The surface that the binder covers on its target, an FAD/NAD(P)-binding domain-containing protein, is made of one face of a helix, a neighboring strand and the loops around them. It offers both nonpolar and charged side chains to a minibinder of 70 residues. All structures and outcomes here are computed predictions, with no experimental measurement behind them.

Target sequence: MTQTIAILGGNLRALSTVHTILDSQPDAEVHIVEETAEIGLSAEAPGIISLWPIVPAHWLSELGTQEPNSLSGAIRRSWLVKAMATSLASRGCTFHLRTRVEDISQENEVTFVGAGILGSGKTSFGIVLDMRTPTHPGKEWQGGVCIQCHAPSFGIKGERPDGTTEVWWRGQEPDHGKWVHRMRWVGDDPTSSLMADINAGIDAGKNLIDTIIQP

Starting binder: MKIYYLNIAFILAGGHYDFDTEEENKEYKKLAKLLKSFSKEEIKKMGLLDTEDGYIIFESMKELIKFLES

In the starting model, F10 and A13 of the binder's first helix lie against the target, F10 on A85, A89 and F95, and A13 on S90. Binder loop residues Y17, D18 and D20 cover the target's E38, L97 and R98, while binder D53 and Y55 reach its R76 and K82, respectively. This design is the first running best, and each mutant is made from the running best and compared with it.

The first replacement, K40->H, changes a lysine in the binder's third helix that only grazes target E62 and L63. If the binder is given this histidine, it will likely bind much worse. The mutant cannot be placed on the target with confidence, and the lysine's slight contacts do not explain so large a loss.

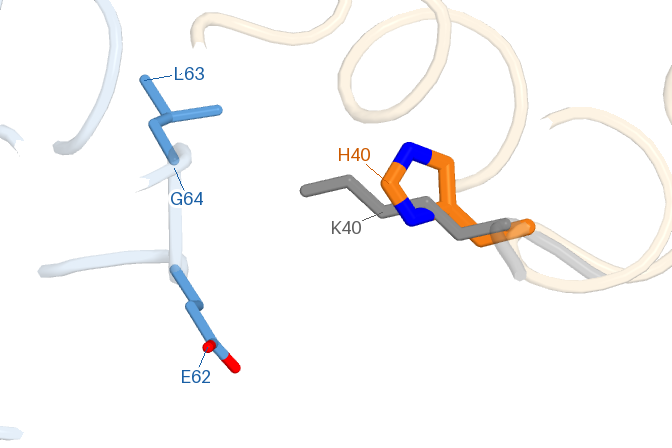
K40->H beside target E62, L63 and G64, with the old side chain in gray, the new one in orange and the target's residues in blue. Dashes in these pictures mark polar contacts in a single prediction; a bond that most other predictions lack is treated as absent in the text.

E52->S alters a binder loop residue in faint contact with target L63, G64 and T65. The binder with this serine is predicted to underperform the running best. No reliable complex emerges, so the contacts offer no explanation, although the lost negative charge may matter.

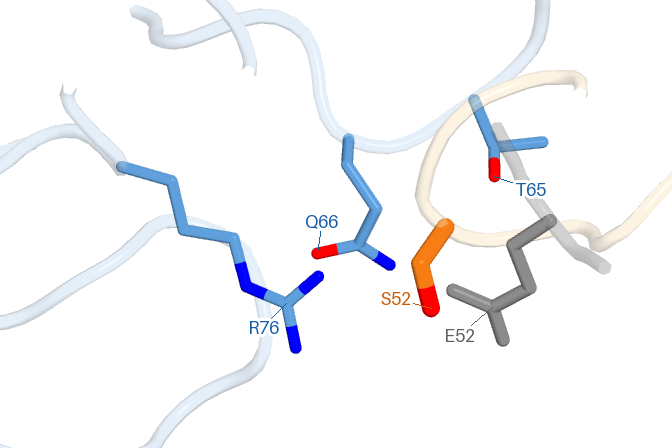
E52->S with target T65, Q66 and R76.

D18->Y replaces a loop aspartate that rests on target L97 and hydrogen-bonds to its backbone, while its own backbone bonds to R98. Given the tyrosine, the mutant is expected to far surpass the running best in binding. Y18 keeps the backbone bond to R98 and spreads over target L97, R98, A115, G116 and I117. The ring probably buries surface that the short aspartate cannot reach, more than repaying the lost bond to L97. This mutant becomes the running best.

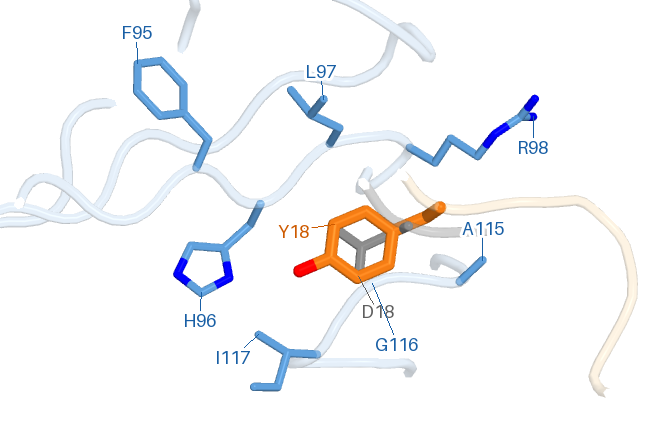
D18->Y among target L97, R98, A115, G116 and I117.

Y55->A removes a ring from the binder's second strand, where the tyrosine hydrogen-bonds to target E38 and K82 and leans on E38. If alanine is introduced, predicted binding stays about the same. A55 makes no lasting contact, while binder Y17 gains contact with target L97 and binder E52 forms a salt bridge with target R76. Either the tyrosine adds little or these gains offset its loss. The running best is unchanged.

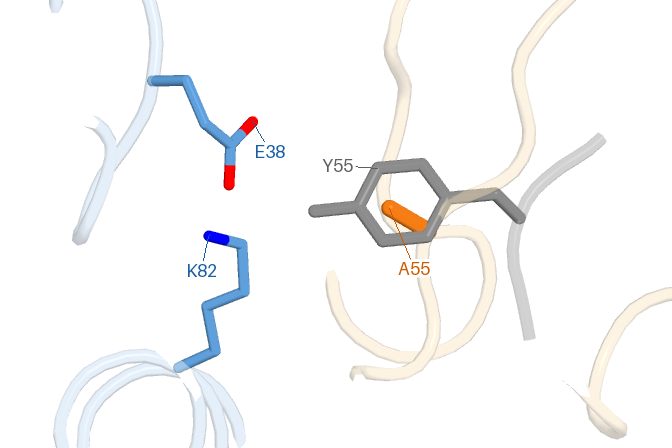
Y55->A with target E38 and K82.

Y55->D exchanges the same tyrosine, with its bonds to E38 and K82, for a short acid. In terms of predicted binding, this makes the binder far superior to the running best. D55 forms a salt bridge with target K82. Elsewhere, binder A9 meets target L63, binder D53 hydrogen-bonds to target S78, binder Y17 leaves target E38 for L97, and binder A13 loses target A89. Since alanine brings no gain, the benefit probably comes from pairing a charge with the lysine more than from removing the ring. D55 joins Y18 in the running best.

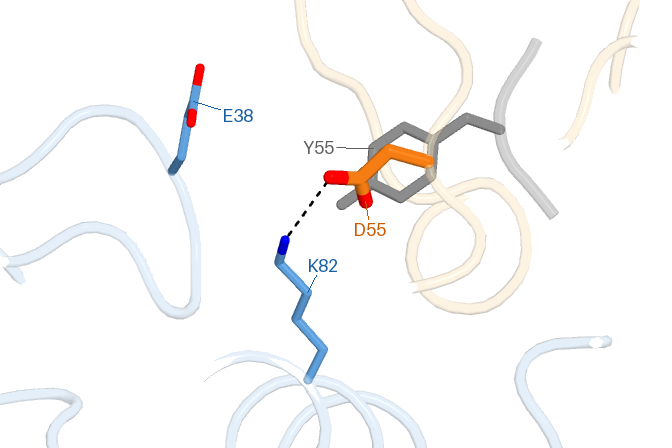
Y55->D with target E38 and K82.

E52->D shortens the loop glutamate, which now lies against target R76 in a salt bridge. If the binder is given this aspartate, it will likely bind about as well as before. D52 trades the bridge for a backbone hydrogen bond to target T65 and sits near the like-charged target D162, while binder Y18 loses target A115. A negative charge here may count for more than the particular bridge. The running best keeps E52.

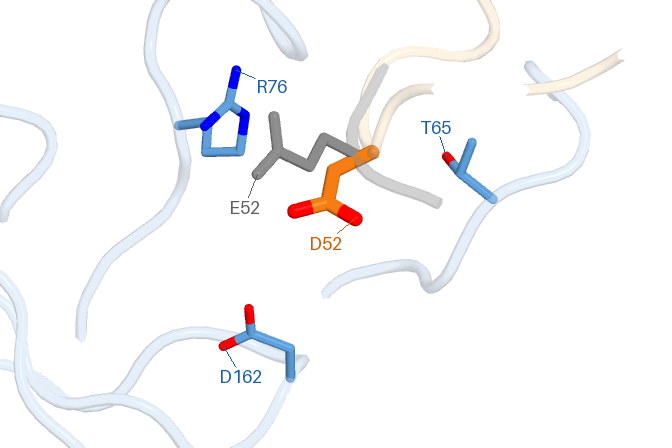
E52->D with target T65, R76 and D162.

D20->Y replaces the binder loop aspartate that pairs with target R98. The binder with this tyrosine underperforms the running best by a wide margin in the prediction. Y20 lies against R98 and A115, but the salt bridge is gone, binder Y18 loses its packing on target L97 and R98, and binder A9 leaves target L63. The new ring seems both to sacrifice a charge pair and to compete with Y18 for the same patch.

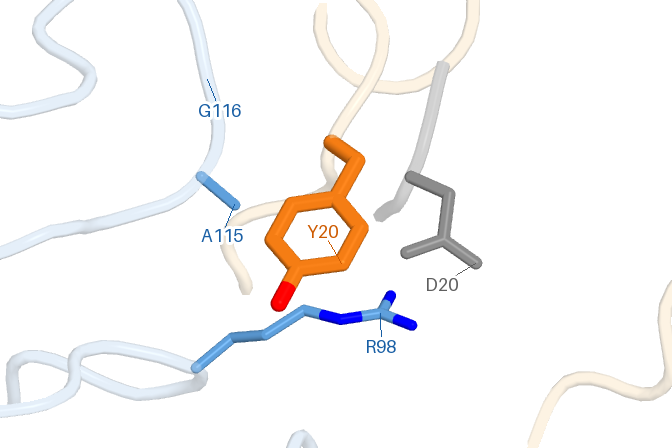
D20->Y with target R98, A115 and G116.

E52->F puts an aromatic ring in place of the glutamate paired with target R76. Given this replacement, the mutant is expected to fall short of the running best in binding. F52 touches target Q66 and R76, and its backbone and that of binder T51 bond to the backbone of target T65. Binder A13 regains target A89, but A9 leaves target L63, K40 loses a hydrogen bond to the backbone of target E62, and D53 no longer packs against target S78. Taken together, serine, aspartate and phenylalanine suggest that position 52 prefers an acid.

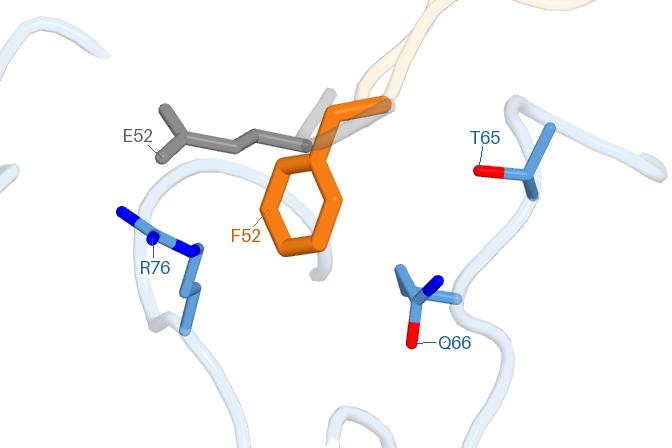
E52->F with target T65, Q66 and R76.

D53->N neutralizes a binder loop aspartate that forms salt bridges with target R76 and K82, hydrogen-bonds to S78 and the backbone of W79, and nestles against S78, W79 and K82. If the amide is introduced, binding is predicted to weaken. N53 keeps the bond to S78 and the packing on W79 and K82, and binder Y17 regains target E38, but the salt bridges and the backbone bond disappear. Because the two side chains are nearly the same size, charge is the likely difference.

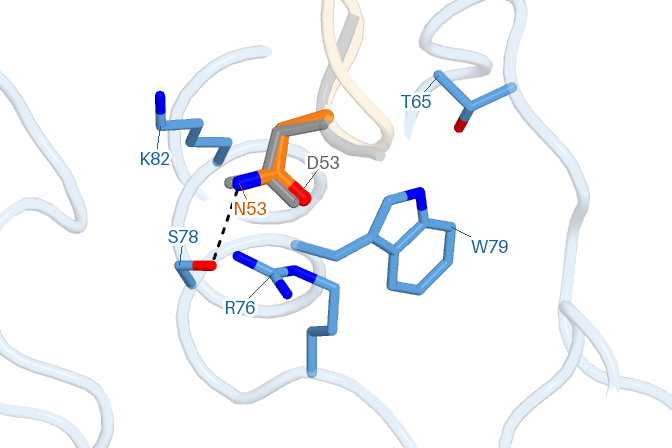
D53->N among target R76, S78, W79 and K82.

D53->I sets a branched, nonpolar side chain into that same network around target R76, S78, W79 and K82. In terms of binding, it presumably makes the binder far inferior to the running best. I53 touches W79 and K82 without any polar bond, and added contacts from binder A13 to target A89 and binder Y17 to target E38 do not compensate. Isoleucine probably shields polar groups from water while offering them no partner.

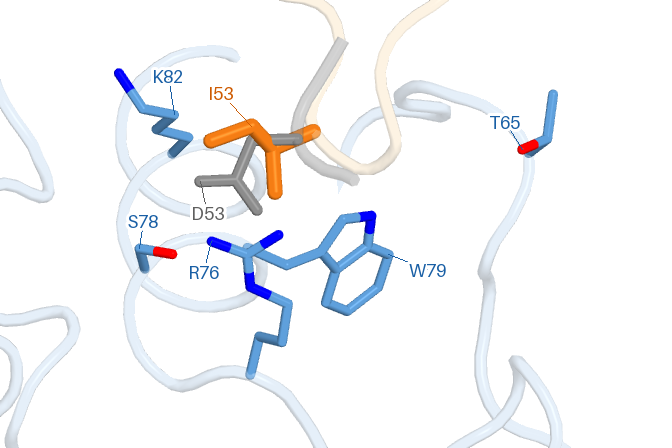
D53->I among target R76, S78, W79 and K82.

F19->I changes a binder loop residue that just brushes target R98 and A115. If the binder is given this isoleucine, it will likely bind much worse. The model finds no dependable binding arrangement. Direct contacts do not account for the loss, but the phenylalanine may support the loop that presents Y18 and D20.

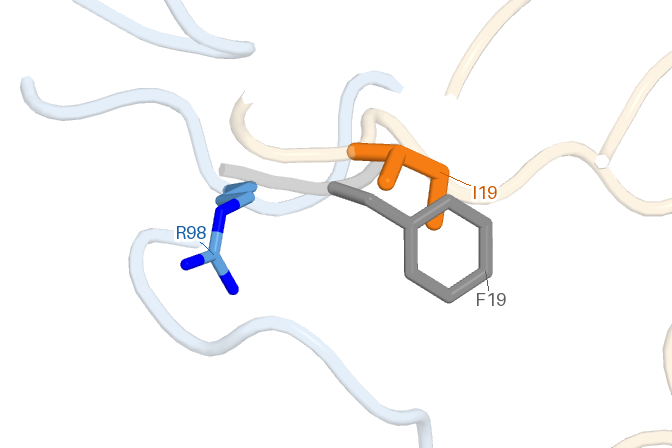
F19->I near target R98, with the mutant laid onto the pose of the running best.

Y17->R replaces a binder loop tyrosine that rests on target L97. The binder with this arginine is predicted to underperform the running best severely. R17 lies against target A37 and E38, bonding to the backbone of A37 and forming a salt bridge with E38, while binder A13 loses its packing on target S90. These polar contacts, which must compete with water, apparently cannot replace a ring covering the leucine.

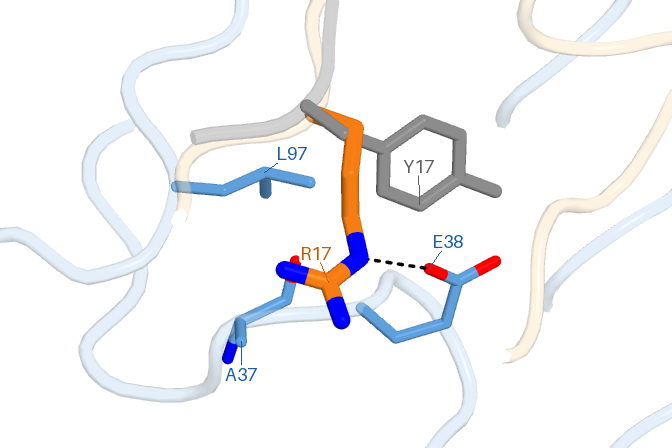
Y17->R with target A37, E38 and L97.

D53->A trims the aspartate that bridges target R76 and K82 to a methyl group. Given alanine, the mutant is expected to bind less well than the running best. A53 touches only target W79. Asparagine, isoleucine and alanine all lack the charge, which likely explains their shared loss, and isoleucine may pay extra for its nonpolar bulk.

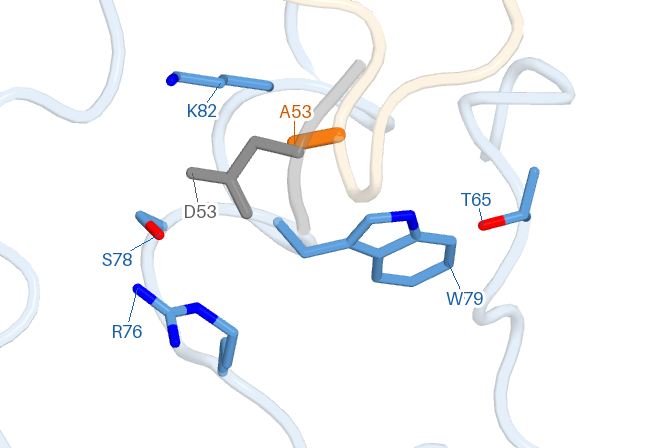
D53->A among target R76, S78, W79 and K82.

G15->R adds a long, charged side chain to a binder loop position that scarcely reaches target A89. If arginine is introduced, predicted binding weakens sharply. The mutant's placement is too uncertain to read contacts from. There may be no room for arginine, or the loop may need a backbone shape that glycine adopts more easily.

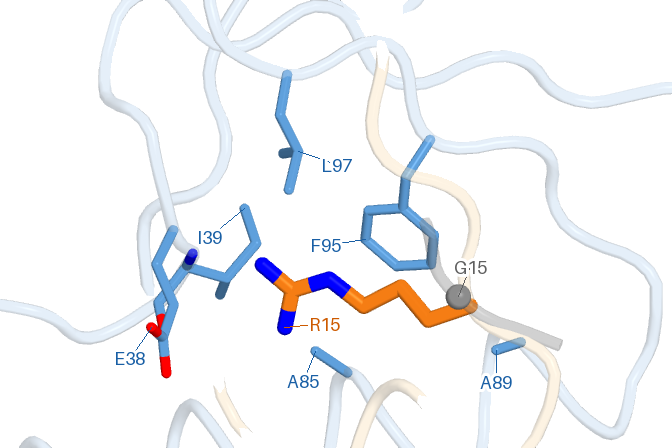
G15->R near target E38, I39, A85, A89, F95 and L97.

F19->Y adds a hydroxyl to the binder ring at the fringe of target R98 and A115. In terms of binding, this presumably leaves the binder inferior to the running best. Y19 only skims R98, A115 and G116. Binder A13 gains target A89, but A9 leaves target L63 and K40 loses its bond to target E62. These distant changes hint at a shift of the whole binder, though the cause is unclear. The milder loss than with isoleucine fits a structural role for the ring.

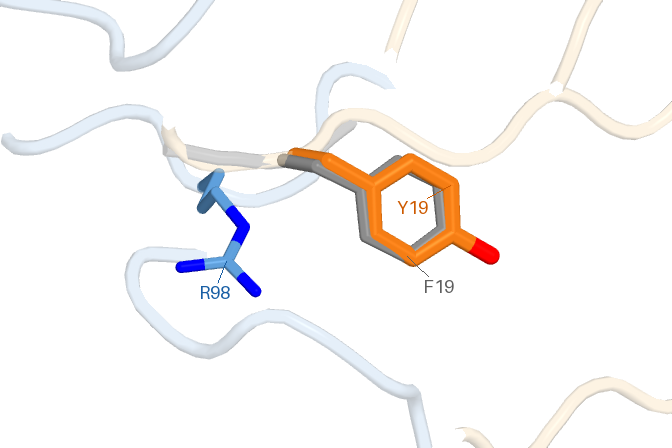
F19->Y near target R98.

The best design overall carries D18->Y and Y55->D. It is predicted to bind far better than the starting binder, and its interface is modelled with confidence.

Final binder: MKIYYLNIAFILAGGHYYFDTEEENKEYKKLAKLLKSFSKEEIKKMGLLDTEDGDIIFESMKELIKFLES

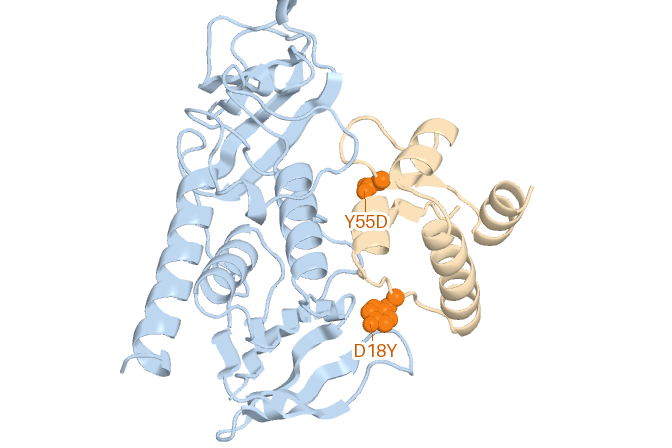
The final complex, with the target in pale blue, the binder in pale orange and the changed side chains, Y18 and D55, as orange spheres.

The predictions favor a binder that brings acids to the target's R76 and K82 and aromatic rings to the patch around its L97. On the basic side, they favor aspartate at binder positions 53 and 55 and either glutamate or aspartate at 52. On the other side, they favor tyrosines at 17 and 18, covering target L97 and reaching R98 and A115, with aspartate at 20 to pair with R98. Binder A9, F10 and A13 supply further packing, with F10 against target I39, A85, A89 and F95, although no mutant tests these positions.

The predictions argue against neutralizing the binder's acids, placing another ring at 20, or trading Y17 for arginine, even though that creates a salt bridge. They also favor keeping G15, F19 and K40, which touch the target only lightly yet lose predicted binding with every replacement tried.